# A Helical Minibinder on an Mrr Domain

## The target and its site

Our target is a type IV restriction endonuclease, an Mrr domain-containing protein from Campylobacterales, and the chain shown may be only one domain of it. Enzymes of this type typically cut DNA that carries modified bases.

Target sequence: MLFESDVISSVCDFLKNYDFEIVQQLNENQKGDDIIAINKNFKIYIEAKGETSSKKTSNRFGKEFNTSQKKVHVSQALYRAIKMKEENNSLSGIALPETNAHKSLIEPIKKTLNEIGIEVFWVDSYGTVRVENFSKIF

The site is mostly helical. One target helix offers Ser68, Lys71, Val72, Ser75, Leu78, Tyr79 and Ile82 in turn, running on to Lys83 and Glu86. Beside it lie Leu105, Ile109, Thr112, Leu113, Glu115 and Ile116. So a binder meets a greasy strip with charges scattered around its edges.

The binder is an 81-residue minibinder, and two of its helices do nearly all the touching.

Starting design: MTLFEFLEALLDLLDEAADEDGDGSDEGETDEEIDAMLMFLLAIVEFIAKDGKLDDLTPDEITALYEEARREARAEYRRSS

This is the structural model for those sequences.
Amino acid sequence: MLFESDVISSVCDFLKNYDFEIVQQLNENQKGDDIIAINKNFKIYIEAKGETSSKKTSNRFGKEFNTSQKKVHVSQALYRAIKMKEENNSLSGIALPETNAHKSLIEPIKKTLNEIGIEVFWVDSYGTVRVENFSKIF
Amino acid sequence: MTLFEFLEALLDLLDEAADEDGDGSDEGETDEEIDAMLMFLLAIVEFIAKDGKLDDLTPDEITALYEEARREARAEYRRSS
Repeated sequence: MLFESDVISSVCDFLKNYDFEIVQQLNENQKGDDIIAINKNFKIYIEAKGETSSKKTSNRFGKEFNTSQKKVHVSQALYRAIKMKEENNSLSGIALPETNAHKSLIEPIKKTLNEIGIEVFWVDSYGTVRVENFSKIF
Repeated sequence: MTLFEFLEALLDLLDEAADEDGDGSDEGETDEEIDAMLMFLLAIVEFIAKDGKLDDLTPDEITALYEEARREARAEYRRSS
């Protein structure tokens, strides 16, 4: 039951524990790259998605996204991660709630994402972060 | 139109469409197009993984990849009928 801001905050706390400095941390109402972080050797751009609508103009405020919305959100995160990787010649990542629905959407390509330098960050309901494959940057 | 401009525009449209459909219509052209977009992104990821250069893709090649993703998404729905 995570808002996008919960996912962002959890990943930023996780990155700080691995010697990253958070260069940019946006909230849900800001446009741009949700998280930009740097350590001694790497810069990473991370796009995050929540599982709960924070749109106050919708009758779904505070409700879990449906299947179609989750597919669009994962697609948006993938698009941004690919774009940031290619345009900045850098690492990128996607951060998602650790739910069966989100895991099922990533499962077909999770190894391929890791191979090309797109990290997957899973955030559980307690704010604990798991990286899909622990890479040498952590 | 570049690959990224195409993707961003289409994803914005799909996001609005999924939100406007409300509480869980899983049928129709919107769901088919959402699946096609995801399949297209998976194909792009696989292309990069095989040392493909996105800058080498022509607009016609991008269109062909996207249309193949649409055909696969449509075929998936017909299997369920």

On helix 1, Phe4, Leu7, Glu8 and Leu11 gather around target Tyr79, while Asp19 pairs with target Lys55. On helix 2, Asp35 pairs with target Lys71, and Leu41, Ile44, Val45 and Ile48 cover the greasy strip. One caution: a structure prediction model produced every pose and every binding outcome described here, and none was measured in a laboratory.

Each round places a few substitutions in the baseline, the best design so far. Try to guess each outcome before you hear it.

## Around Tyr79 and the middle of helix 2

Round one puts tyrosine in place of Glu8 and lysine in place of Leu41. In the baseline, Glu8 hydrogen-bonds to target Tyr79 and lies against it, while Leu41 covers Ser75, Leu78 and Tyr79. The binder is likely much looser than the baseline, which stays. The model settles on no reliable pose, so there are no new contacts to read. A plausible reason is that lysine brings a charge to a spot where leucine was covering greasy surface.

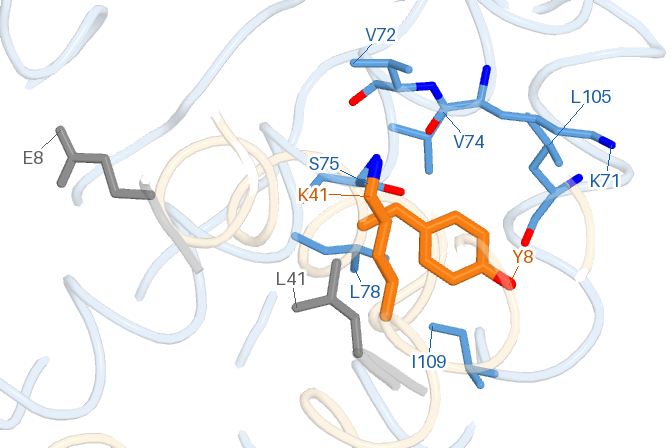
Lysine in place of Leu41 and tyrosine in place of Glu8, new side chains orange and old ones gray, laid onto the earlier design's pose, with target residues including Lys71, Ser75 and Leu78 in blue. The close-ups each come from a single predicted structure, whose polar contacts are dashed; the text goes by what most predictions agree on, which may be fewer bonds.

Round two brings tyrosine in place of Phe4 and tyrosine in place of Ala49. Phe4 nestles among target Tyr79, Ile82, Lys83 and Glu86, and its backbone hydrogen-bonds to Tyr79. Ala49 only grazes Thr112, Glu115 and Ile116. It seems that this pair, placed in the baseline, is strongly unfavorable to predicted binding, and the baseline holds. Again no dependable pose emerges. Perhaps the added bulk at 49 is hard to fit, but the two changes can't be separated.

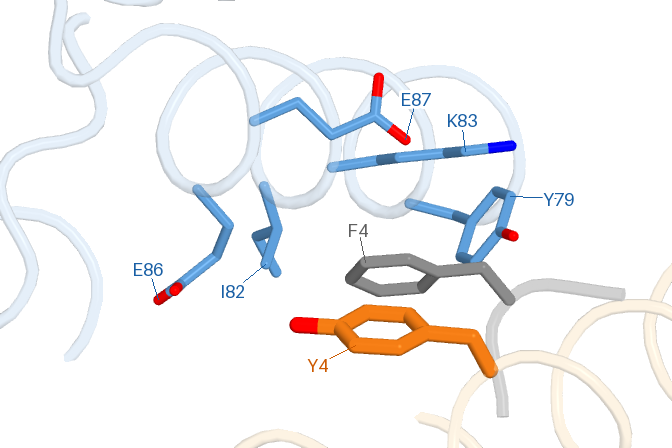
Tyrosine in place of Phe4, with target Tyr79, Ile82, Lys83, Glu86 and Glu87.

Round three has three substitutions on helix 2: alanine in place of Met37, phenylalanine in place of Leu38, and arginine in place of Ala49. All three old residues make only glancing contact, Met37 with Ser75, Leu38 with Ser75, Leu78 and Leu105, and Ala49 with Thr112, Glu115 and Ile116. Computed against the baseline, the outcome is positive for binding, and all three are carried forward.

Phe38 now rests on target Lys71, Leu78 and Leu105. Arg49 covers its three neighbors and forms a salt bridge with Glu115, while Ala37 has no steady contact. Some things are lost, including the backbone hydrogen bond from Phe4 and Glu46's contacts with Thr112. The likely gain is a larger aromatic surface plus a matched charge, though no single substitution can claim it.

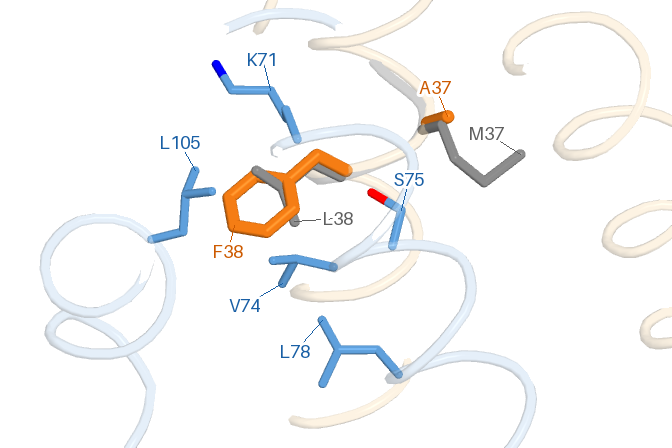
Phenylalanine in place of Leu38 and alanine in place of Met37, with target Lys71, Val74, Ser75, Leu78 and Leu105.

## Both helices along the Ser68 to Tyr79 face

Round four combines arginine in place of Glu8, proline in place of Ile34, and threonine in place of Leu41. In the new baseline Glu8 still bonds to Tyr79, Ile34 covers Ser68, Lys71 and Val72, and Leu41 covers Ser75 and Tyr79. Evaluated together, these give a binder predicted to bind more weakly than the baseline, which is kept. Arg8 still lies on Tyr79 but without the hydrogen bond, Pro34 loses Lys71, and Thr41 swaps Tyr79 for Leu78. Threonine's smaller, more polar side chain may contribute, but the three changes are tangled together.

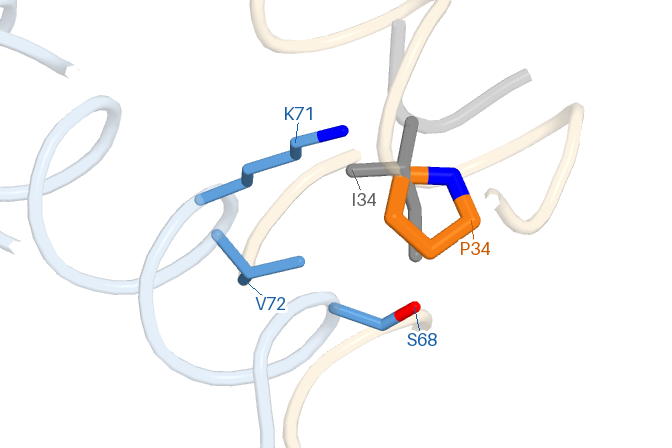
Proline in place of Ile34, with target Ser68, Lys71 and Val72.

Round five tests tyrosine in place of Leu41 and asparagine in place of Arg49. Leu41 sits on Ser75 and Tyr79; Arg49 holds Glu115 by its salt bridge and also covers Thr112 and Ile116. Together they are expected to lower affinity for the target sharply, so the baseline remains. The model finds no trustworthy pose. Tyrosine is bulkier than leucine, and asparagine has no charge to offer Glu115; either could matter.

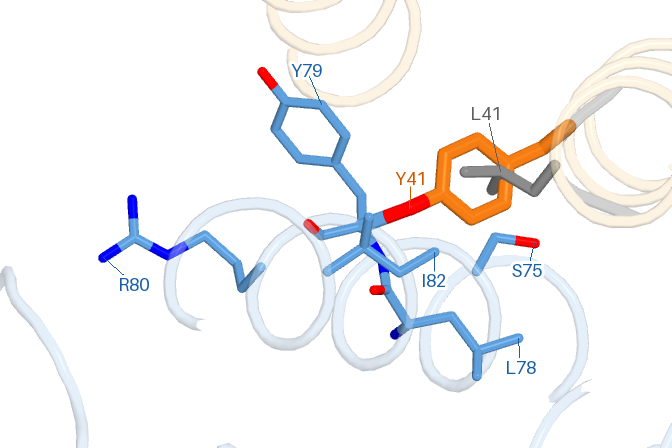
Tyrosine in place of Leu41, with target Ser75, Leu78, Tyr79, Arg80 and Ile82.

Round six places glutamine at Asp21 and tyrosine at Ile34. Asp21, in the loop, makes a salt bridge with target Arg60, and Ile34 covers Ser68, Lys71 and Val72. Predicted binding to the target is impaired, and neither substitution is kept. Gln21 has no steady contact, and Tyr34 keeps Ser68 and Val72 but not Lys71. Asp19 does gain a hydrogen bond to Ser58, and Gly22 one to Arg60 through its backbone. Uncharged glutamine can't replace the salt bridge, which may be part of the cost.

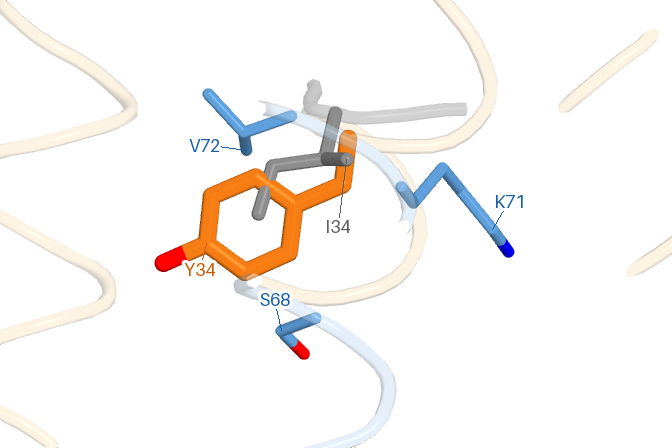
Tyrosine in place of Ile34, with target Ser68, Lys71 and Val72.

Round seven returns to position 41 with methionine in place of Leu41, alongside glycine in place of Arg49. Leu41's partners are Ser75 and Tyr79, and Arg49's are Thr112, Glu115 and Ile116. This binder is likely on par with the baseline, so the baseline stays. Met41 touches Ser75, Leu78 and Tyr79, whereas Gly49 merely skims Thr112 and Ile116, and the salt bridge is gone. Methionine is greasy like leucine, which probably helps it stand in. Whether it also offsets the loss of arginine, we can't tell.

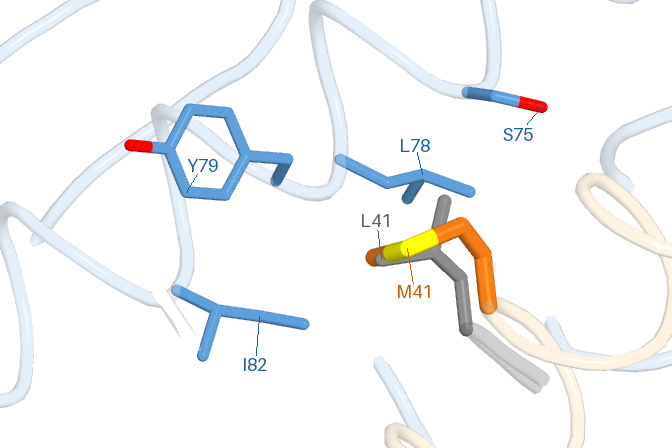
Methionine in place of Leu41, with target Ser75, Leu78, Tyr79 and Ile82.

## The charged edges and the greasy strip

Round eight sets tyrosine in place of Leu14, serine in place of Asp35, and tyrosine in place of Arg49. Leu14 brushes Val72, Asp35 forms a salt bridge with Lys71, and Arg49 forms one with Glu115. It seems that this trio is highly unfavorable to modelled binding, and the baseline is unchanged. No clear pose comes back. Two salt bridges lose their charged binder partner at once, a reasonable suspect.

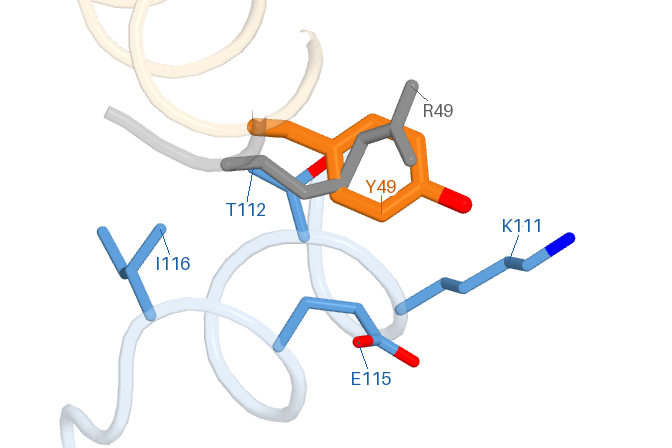
Tyrosine in place of Arg49, with target Lys111, Thr112, Glu115 and Ile116.

Round nine offers histidine in place of Asp19, tyrosine in place of Asp35, and glutamine in place of Val45. Asp19 has salt bridges with Lys55 and Arg60 and a hydrogen bond to Gln69. Asp35 pairs with Lys71, and Val45 sits on Ile82, Thr112 and Leu113. Computed against the baseline, the outcome is heavily negative for binding, and nothing is carried forward. The pose is too uncertain to read. The substitutions remove two acids facing basic residues and put a polar group on greasy surface, so the blame is shared.

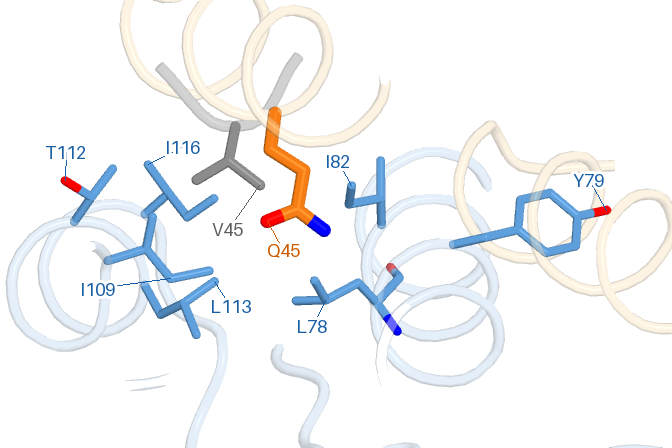
Glutamine in place of Val45, laid onto the earlier design's pose, with target residues including Ile82, Ile109, Thr112 and Leu113.

Round ten is methionine in place of Phe4 and asparagine in place of Asp19. Phe4 covers Tyr79, Ile82, Lys83 and Glu86, and Asp19 has its two salt bridges and the bond to Gln69. This binder is predicted to bind about as strongly as the baseline, which we keep. Met4 retains Tyr79 and Lys83, and Asn19 retains only Gln69. Asp15 also loses hydrogen bonds to His73 and Gln76. Methionine preserves greasy character at position 4, but the contacts don't explain why so many losses cost so little.

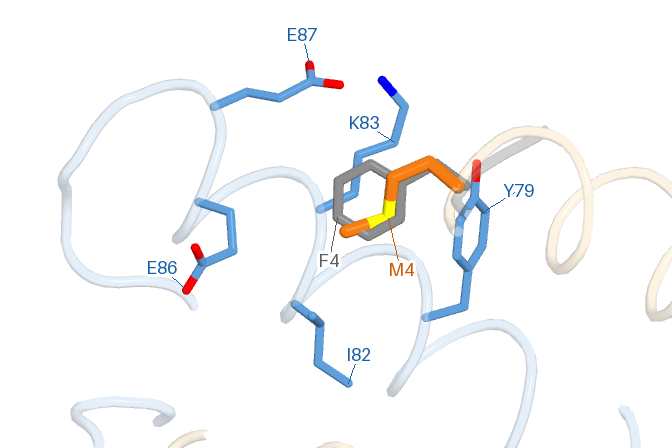
Methionine in place of Phe4, with target Tyr79, Ile82, Lys83, Glu86 and Glu87.

Round eleven has serine in place of Phe38 and phenylalanine in place of Val45. Phe38 covers Lys71, Leu78 and Leu105, and Val45 covers Ile82, Thr112 and Leu113. The pair is expected to lower affinity for the target by a large margin, so the baseline stands. No firm pose appears. Serine is too small and polar to replace the aromatic surface, and phenylalanine may be too big for valine's place.

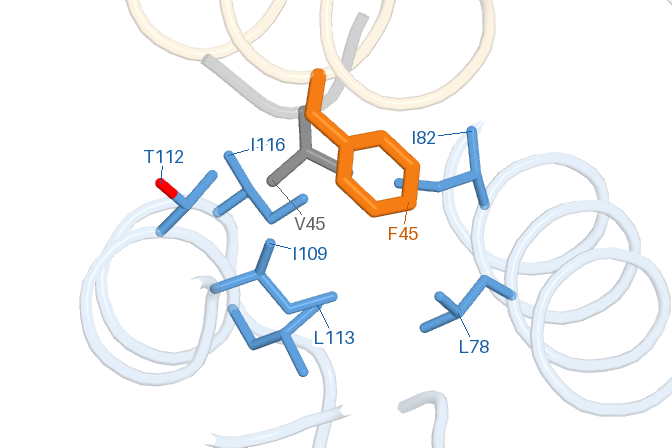
Phenylalanine in place of Val45, with target Leu78, Ile82, Ile109, Thr112, Leu113 and Ile116.

Round twelve moves to helix 1 and the later loop, with glutamate in place of Leu11 and histidine in place of Leu54. Leu11 covers Ser75, Gln76 and Tyr79, while Leu54 rests on Glu86. Predicted binding is severely impaired, and the baseline is retained. Here a pose can be read. Glu11 hydrogen-bonds to Tyr79 but leaves Ser75 and Gln76, and His54 hydrogen-bonds to Glu86. Meanwhile Phe4 drops Tyr79 and Ile82, and Glu8 loses its bond to Tyr79. Charge in place of leucine's greasy surface is a likely problem; the new hydrogen bonds don't make up for it.

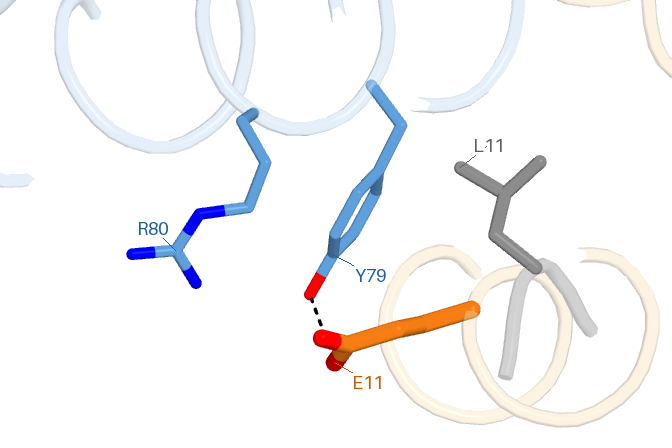
Glutamate in place of Leu11, with the old binder laid onto the new pose and target Tyr79 and Arg80 drawn.

## Helix 1 opposite Gln69, helix 2 opposite Ile109

Round thirteen introduces proline in place of Ala18 and tyrosine in place of Glu46. Ala18 sits on Gln69, and Glu46 barely reaches Thr112. The binder is likely looser than the baseline, so neither substitution stays. Tyr46 gains contact with Ile109 and Thr112, but Pro18 touches nothing steadily. Asp15 loses hydrogen bonds to His73 and Gln76, and Asp19 loses Lys55. The extra aromatic contact evidently doesn't cover these losses in the model.

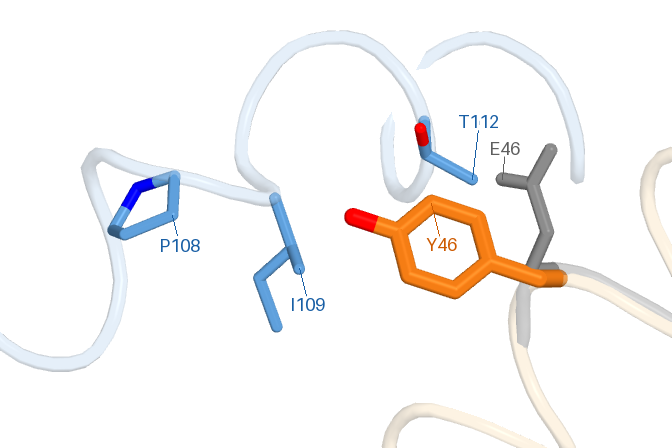
Tyrosine in place of Glu46, with target Pro108, Ile109 and Thr112.

Round fourteen pairs tryptophan in place of Glu8 with glutamine in place of Glu46. Glu8 bonds to Tyr79 and lies on it; Glu46 has only its slight touch on Thr112. It seems that these are unfavorable to predicted binding when placed in the baseline, which carries on. Trp8 still covers Tyr79 but has no hydrogen bond to it, while Gln46 gains one to Thr112. Tryptophan lacks glutamate's charged, polar end, a possible reason for the drop.

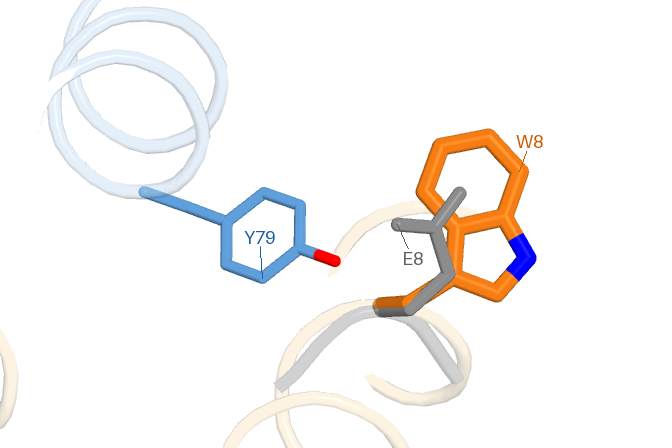
Tryptophan in place of Glu8, with target Tyr79.

Round fifteen puts valine in place of Gly22 and serine in place of Leu42. Gly22, in the loop, has no steady contact, and Leu42 sits on Ile109. Computed against the baseline, the outcome is positive for binding, and both become part of the new baseline. Val22 still touches nothing steadily, and Ser42 only grazes Ile109. Elsewhere, Phe4's backbone hydrogen bond to Tyr79 returns, Leu41 reaches Leu78, and Glu46 bonds to Thr112, though Phe38 leaves Leu78. The direct contacts of the two new residues don't explain the gain.

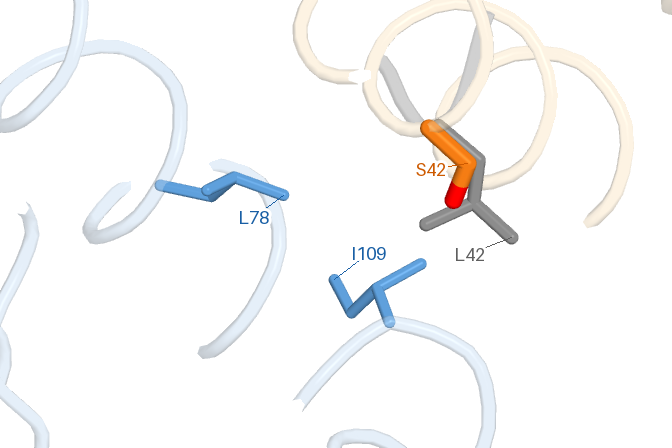
Serine in place of Leu42, with target Leu78 and Ile109.

Round sixteen brings serine in place of Glu8, asparagine in place of Leu11, and histidine in place of Ala18. Glu8 bonds to Tyr79, Leu11 covers Ser75, Gln76 and Tyr79, and Ala18 sits on Gln69. Evaluated in the new baseline, this binder is predicted to bind more weakly, so the baseline survives. His18 gains Val72 and a hydrogen bond to His73. But Ser8 hardly meets Tyr79, Asn11 keeps only Tyr79, and Phe4 loses Tyr79 altogether. Smaller or more polar side chains probably leave Tyr79 poorly covered.

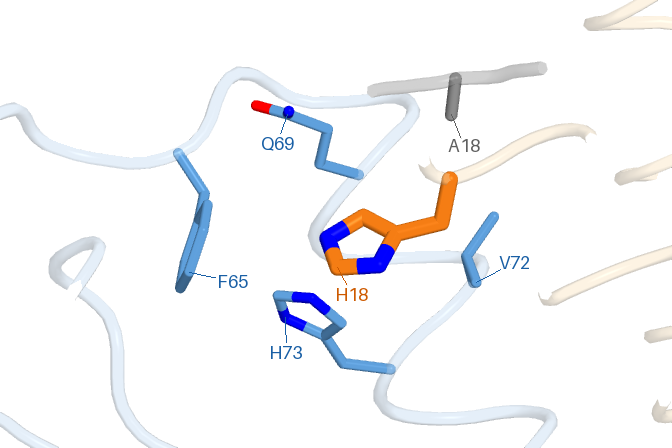
Histidine in place of Ala18, with target Phe65, Gln69, Val72 and His73.

## The whole interface

The best design overall is therefore the round fifteen binder. It differs from the start by Ala37, Phe38, Arg49, Val22 and Ser42, and is predicted to bind far better.

Final design: MTLFEFLEALLDLLDEAADEDVDGSDEGETDEEIDAAFMFLSAIVEFIRKDGKLDDLTPDEITALYEEARREARAEYRRSS

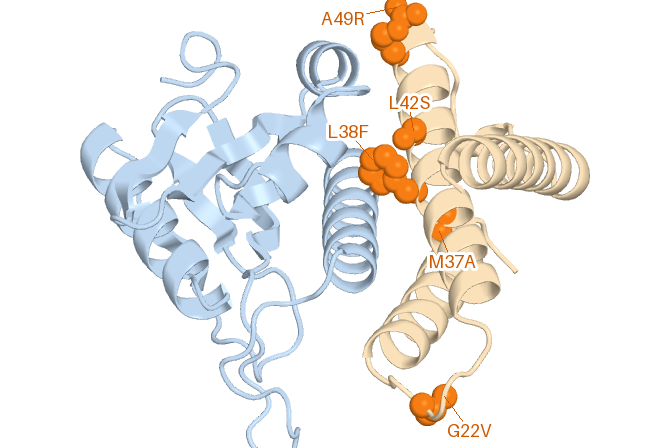
The whole final complex, target pale blue and binder pale orange, with the side chains that differ from the start as orange spheres.

## What this target wants from a binder

Every round changes at least two residues, so these lessons are leanings in the predictions, not proofs.

Around target Tyr79, the predictions favor greasy side chains at binder positions 4 and 11, with glutamate at 8. Methionine is tolerated at 4 in its one trial. Arginine, tryptophan, tyrosine and serine at 8 all appear in losing rounds, as do glutamate and asparagine at 11.

On helix 2, position 41 wants a greasy, unbranched-to-modest side chain: leucine or methionine, rather than lysine, threonine or tyrosine. Keep isoleucine at 34 and valine at 45, since neither proline nor tyrosine at 34, nor glutamine or phenylalanine at 45, comes through well. Phenylalanine at 38 suits the surface near Lys71 and Leu105.

At the charged edges, aspartate at 35 matches Lys71 and is worth keeping. Aspartate at 19 matches Lys55, though asparagine is tolerated there in one pairing. Arginine at 49 matches Glu115 and arrives with a gain, yet glycine beside Met41 holds level, so it looks helpful rather than proven essential. Tyrosine at 49 fares badly in both its rounds.

Finally, avoid trading greasy coverage for an isolated new hydrogen bond, and don't judge a substitution by its own contacts alone. Serine at 42 gives up contact with Ile109 and still belongs to the best predicted design.